A tyrosine sits on a strand in the middle of this binding site, between the target's N-terminal loop and a helix studded with glutamates. The target is a bacterial antitoxin of the MqsA family, from a type II toxin-antitoxin system, and the binder is a helical miniprotein of 88 residues.

Target sequence: MKCVICKQGQTHSGMTSVILERGKTTVVIKDVPAEVCENCGEYYLSEEVTEKVQELAEQAVRHGVEIEVLRYAA

Starting binder: DEFEMDAKMYIKINAINLLFLGDDEKKDAEFRRRLRAAGTPDKLADIFFEIFDTFYDLLSDDDKRIARMYKGKVETIMKNLLEYRANQ

Backbone model:
Amino acid sequence: MKCVICKQGQTHSGMTSVILERGKTTVVIKDVPAEVCENCGEYYLSEEVTEKVQELAEQAVRHGVEIEVLRYAA
Amino acid sequence: DEFEMDAKMYIKINAINLLFLGDDEKKDAEFRRRLRAAGTPDKLADIFFEIFDTFYDLLSDDDKRIARMYKGKVETIMKNLLEYRANQ
């Protein structure tokens, strides 16, 4: 699809990293399925993927570390 | 229409990220229910700005900067949506 942010590139199925912040904790979720803009790198998640990303982030913050890196499918 | 659907998806993830930053389980659940029920990007943006107004003053300075980043993304998509609609 045409990217609605940069209005220049097309989006393609791919993988992205999603970064969520809460207090001192940063959660990086790698290999998240997304439509990714070829020009600006903006990404678009389906409803289902968005819900799982939030669940993964909530679990990760319970570990009490400053940064946690995890994979979407792990 | 595809632009409208993509705008909804984009606003929704930024709202979820802002709710995560806000770290309030009760408010998170109520706002997420409203986000799931919203049928237009305009309604989603209204909910996003409500979340922003609810949490912003409570956030640390570092988290305020992150919240402003999410706000900027939603403002950009709404500007682009208005331009798109004007050219239809």

Every structure here is a model, and every verdict on binding comes from a computed assessment of the interface, with nothing measured. Each variant makes one substitution in the running best, initially the starting binder, and is compared with it.

F20H is predicted to be very harmful. The phenylalanine, on the binder's first helix, lies against target strand residues L20, E21 and R22 and helix residues A57, E58 and V61. With histidine, no reliable complex is modelled, so a smaller, more polar ring probably suits this partly hydrophobic pocket poorly.

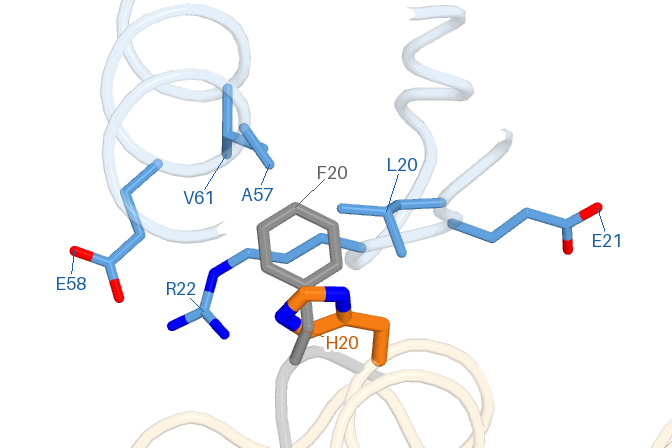
F20H, with the old side chain in gray, the new one in orange, and target residues including L20, R22 and V61 in blue. Only one of the repeated predictions is pictured each time, with dashes for its possible hydrogen bonds; some don't hold up in repeat predictions, and the text doesn't count them.

Y10F leaves predicted binding unchanged and is not kept. Either ring, on the first helix, rests on the target's I5, E42 and Y44. The hydrogen bond to E42 goes with the hydroxyl and seems dispensable, though a new salt bridge from binder K73 to E42 may compensate.

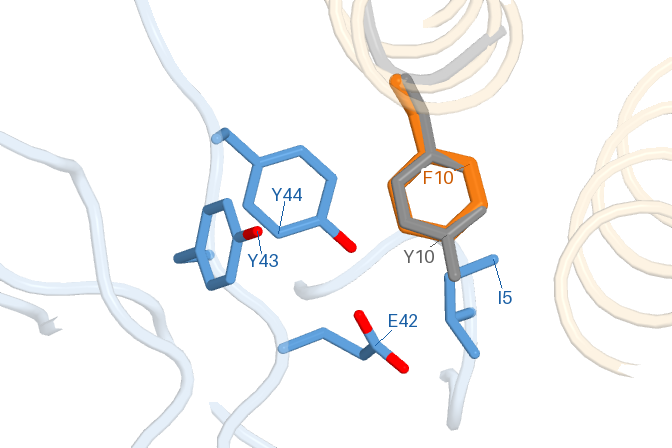
Y10F beside target I5, E42, Y43 and Y44.

With F20V, predicted binding is sharply reduced, and the binder has no trustworthy placement. Valine is hydrophobic but probably too short to span the target's strand and helix as phenylalanine does. Together with histidine, it suggests that the pocket needs both size and nonpolar surface.

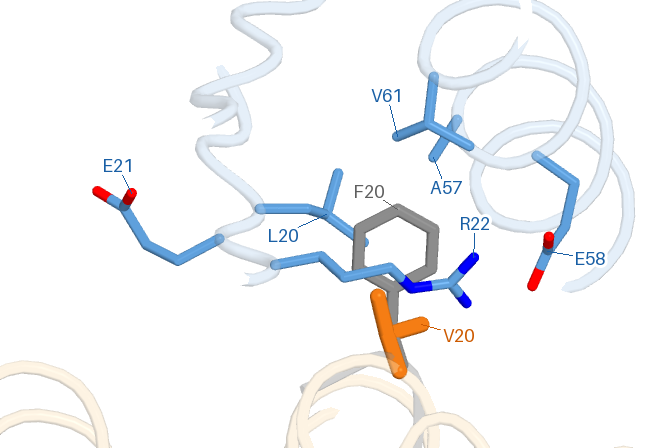
F20V laid onto the earlier design's pose, near target L20, R22, A57 and V61.

I66N, on the fourth helix, is predicted to be damaging. Packing against target E21 gives way to a hydrogen bond, while binder L21 loses touch with E21 and binder D63 bonds to the backbone of target G23. The new polar contacts may not repay the cost of shedding water.

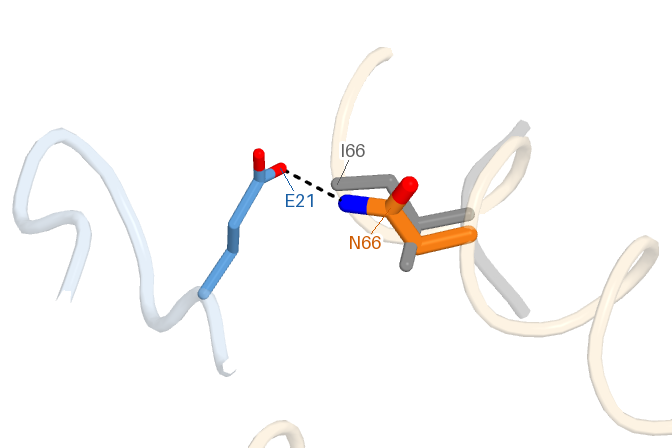
I66N next to target E21.

L21F is predicted to be highly damaging. The binder's leucine sits at the end of the first helix, against target E21. Phenylalanine yields no dependable complex, perhaps because its rigid ring needs more room than the target strand leaves.

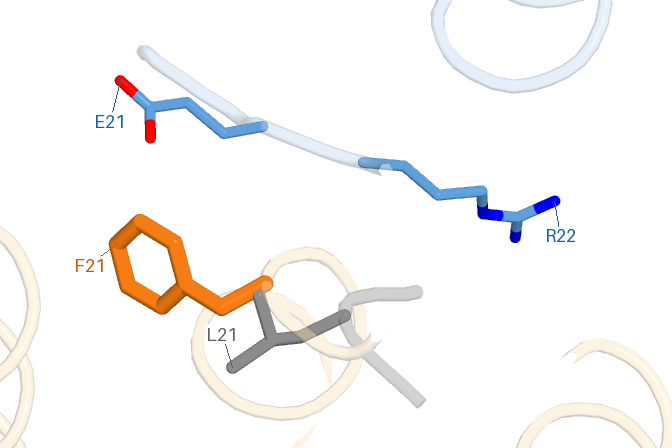
L21F with target E21 and R22.

Predicted binding is greatly reduced by I77W. This fourth-helix isoleucine nestles against V4 and I5 in the target's N-terminal loop. The variant has no reliable pose to inspect, but the much larger tryptophan plausibly overfills a close fit.

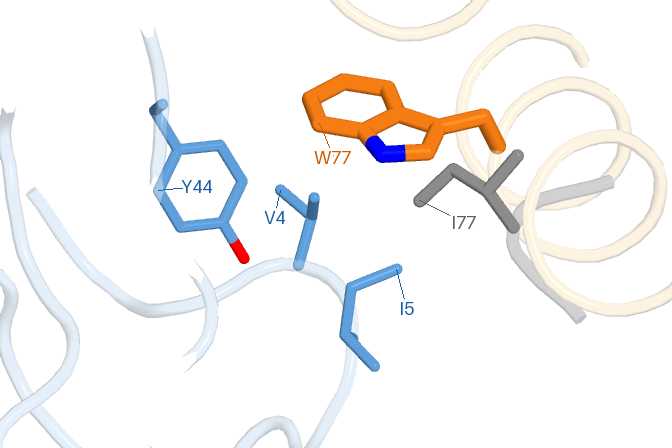
I77W near target V4, I5 and Y44.

L21W is predicted to be very harmful. In place of leucine's contact with target E21, there is again no convincing bound arrangement, which supports the idea that aromatic bulk fits badly here.

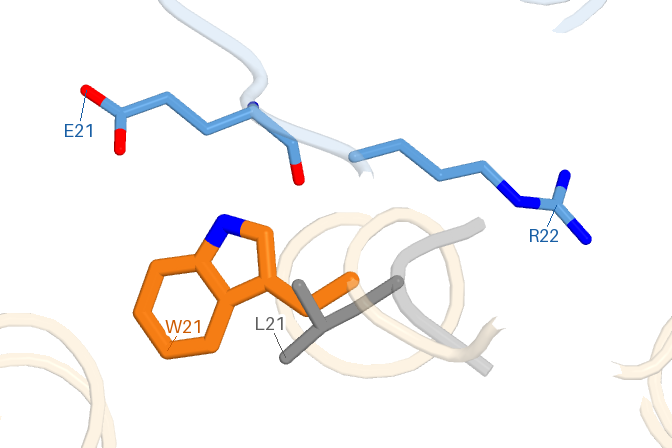
L21W beside target E21 and R22.

I16Y is predicted to be strongly advantageous and becomes the running best. On the first helix, isoleucine reaches only Q54 of the target helix, whereas tyrosine covers T50 too. Binder N17 also gains a hydrogen bond to Q54, and binder M9 meets target E47. A broad ring with a polar tip seems well matched to this fairly polar helix face.

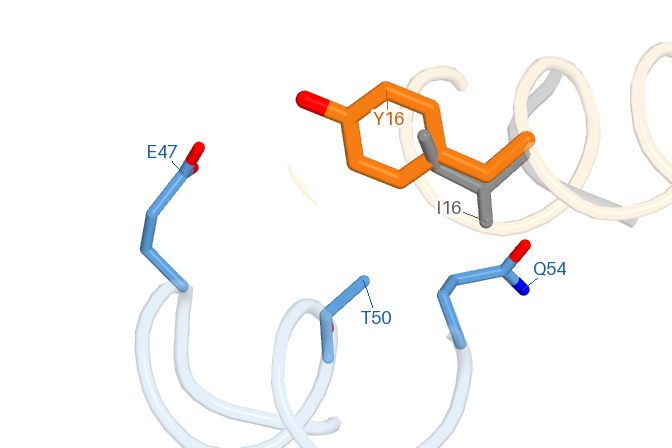
I16Y facing target E47, T50 and Q54.

Y10E reduces predicted binding. Glutamate still touches target E42 and Y44, but loses I5 and brings a negative charge close to E42. Binder D6 and I13 also lose their contacts with target V4 and T50, respectively. Repulsion and thinner packing probably outweigh gains elsewhere, including the salt bridge from binder K73 to E42.

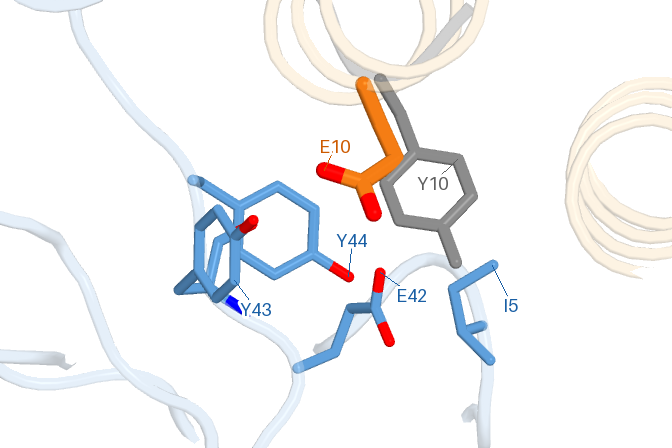
Y10E among target I5, E42, Y43 and Y44.

With D6L, predicted binding is greatly improved, and the leucine is carried forward. In the running best, this first-helix aspartate touches only target V4, while leucine gathers M1, V4 and Y44 around it. Binder E2 and M5 now meet M1 as well, and binder M9 shifts from target E47 to Y44. The likely benefit is that a hydrophobic patch gets a nonpolar partner in place of a charge.

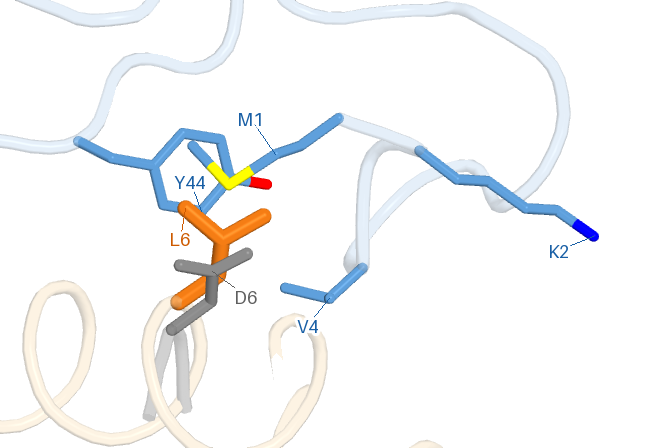
D6L with target M1, K2, V4 and Y44.

T76I is predicted to be harmless, but brings no gain and is left behind. Threonine and isoleucine both merely graze target I5 from the fourth helix, so the added hydrophobicity seems to have little to work on.

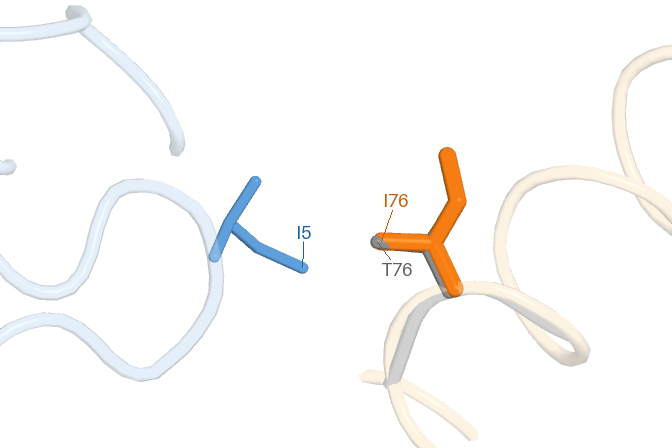
T76I near target I5.

Y10T is predicted to be harmful. Threonine keeps the contact with target Y44 but falls short of I5 and E42, and binder I77 slips off target V4. The K73 salt bridge appears here too, as in every substitution at this position, so the ring is the likelier reason that only phenylalanine matches tyrosine.

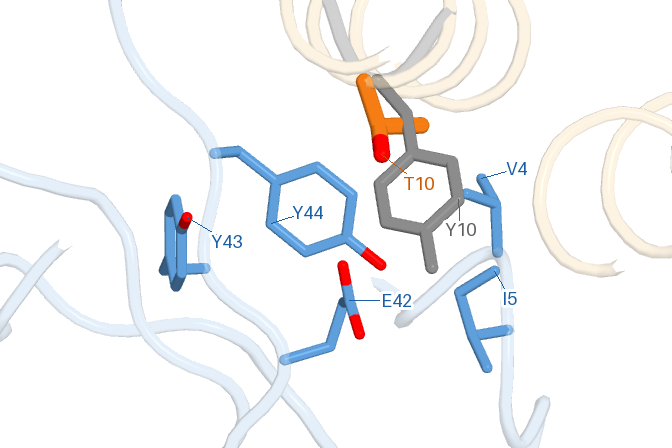
Y10T beside target V4, I5, E42 and Y44.

Predicted binding is reduced by F3L, near the binder's N terminus. Leucine keeps phenylalanine's contact with target V4 and adds K2, while binder N80 also settles against V4. These contacts do not explain the loss.

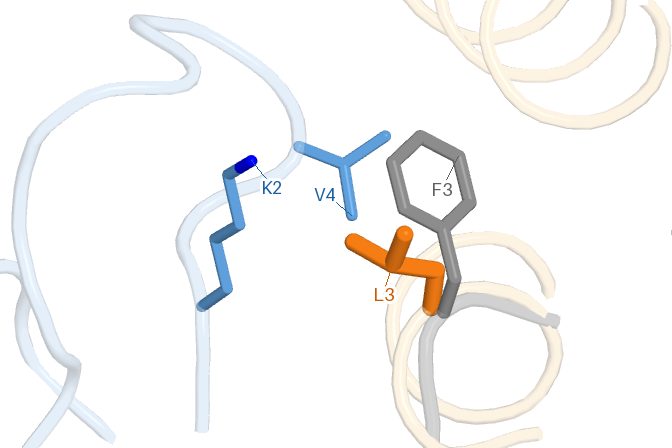
F3L with target K2 and V4.

I13Q is predicted to be helpful and joins the running best. Isoleucine, midway along the first helix, leans on target L45 and T50, whereas glutamine hydrogen-bonds to the backbone of target Y43 and L45. Its amide probably satisfies backbone groups that a hydrocarbon cannot. Nearby, binder Y16 gains packing on target E51 and binder N17 on target L20, although binder L21 eases away from target E21 and binder D23 nears the like-charged target E58.

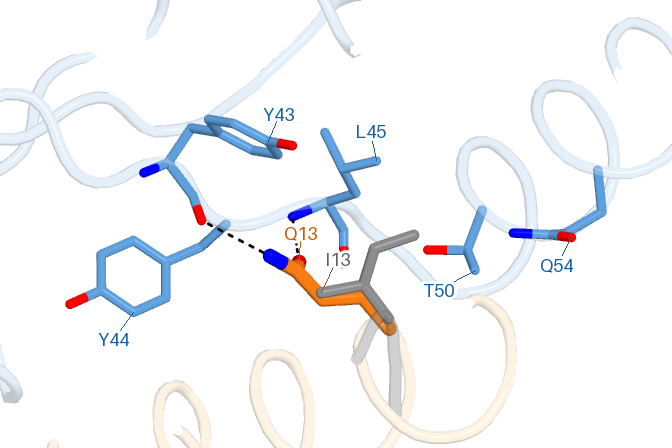
I13Q facing target Y43, Y44, L45 and T50.

I66T is predicted to be tolerated, and the running best stays as it is. Threonine only brushes target E21, where isoleucine rests against it. That packing therefore seems optional, at least in this design, and its loss alone is unlikely to explain the earlier result with asparagine.

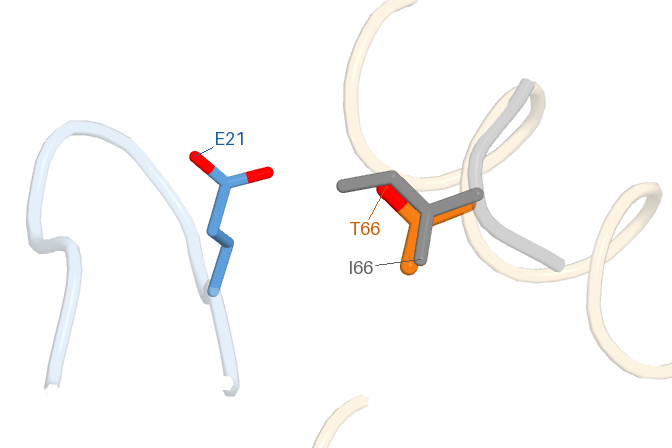
I66T next to target E21.

K12R leaves predicted binding unchanged and is not adopted. Both residues lie against target E47 from the first helix and form a salt bridge with it, although binder Y16 loses a hydrogen bond to E47 in the variant. Either positive side chain appears to serve.

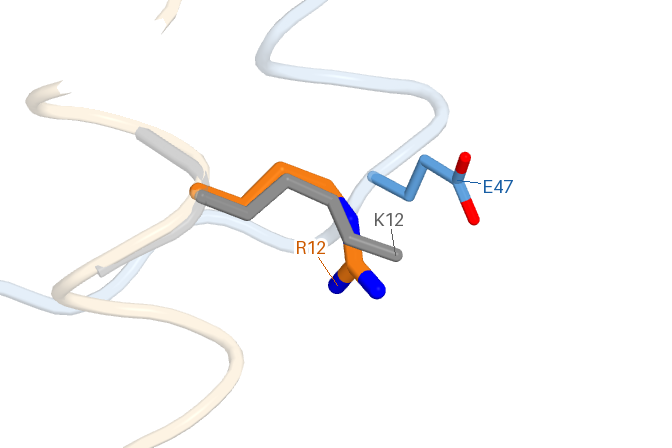
K12R beside target E47.

L21Y is predicted to be severely damaging. Leucine by now only skims target E21 and R22, while tyrosine presses on both and hydrogen-bonds to the E21 backbone. Meanwhile binder Y16 loses its packing on target E51, and binder D23 its packing on R22. As with the other aromatics here, the ring may disturb the surrounding fit, whatever contacts it makes itself.

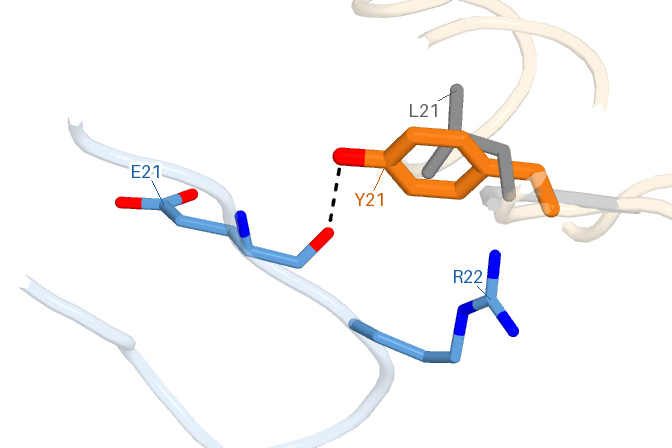
L21Y with target E21 and R22.

D28K, on the second helix, is predicted to be harmless and is not carried forward. Aspartate has no lasting target contact, while lysine forms a salt bridge with target E58 but approaches the positive R22. Binder D23 also loses its salt bridge to R22, so gains and losses may cancel.

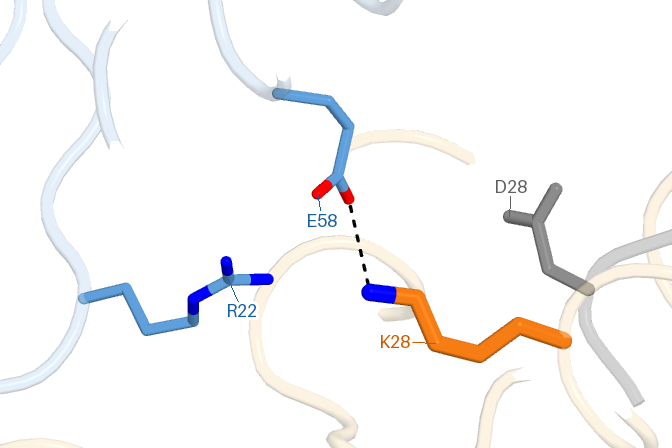
D28K near target R22 and E58.

The best design overall combines D6L, I13Q and I16Y, and its predicted binding is greatly improved over the start, with a confidently modelled interface.

Final binder: DEFEMLAKMYIKQNAYNLLFLGDDEKKDAEFRRRLRAAGTPDKLADIFFEIFDTFYDLLSDDDKRIARMYKGKVETIMKNLLEYRANQ

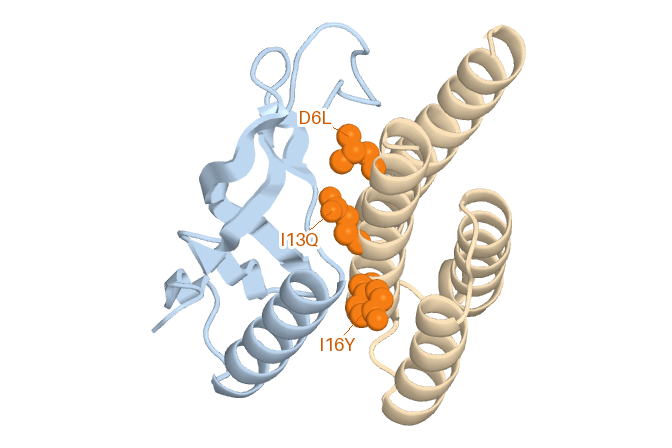
The whole final complex, with the target in pale blue, the binder in pale orange and the side chains of D6L, I13Q and I16Y as orange spheres.

The predictions favor a binder whose first helix matches the changing chemistry of the target along its length. At one end, F3 and a nonpolar L6 cover the patch formed by target M1, V4 and Y44, while I77 supports them from the fourth helix. Position 10 does best with an aromatic ring over target I5 and Y44, with or without a hydroxyl. The middle of the site is more polar, and suits lysine or arginine at 12 beside target E47, glutamine at 13 for the target backbone, and tyrosine at 16 along the target helix. At the far end, phenylalanine at 20 fills the pocket between strand and helix.

The predictions disfavor smaller or more polar replacements for binder F20, aromatics at 21, tryptophan at 77, leucine at 3, asparagine at 66, a short side chain at 10, and negative charge at 6 or 10. Added hydrophobicity at 76 and a charge reversal at 28, both at the rim, bring no predicted gain.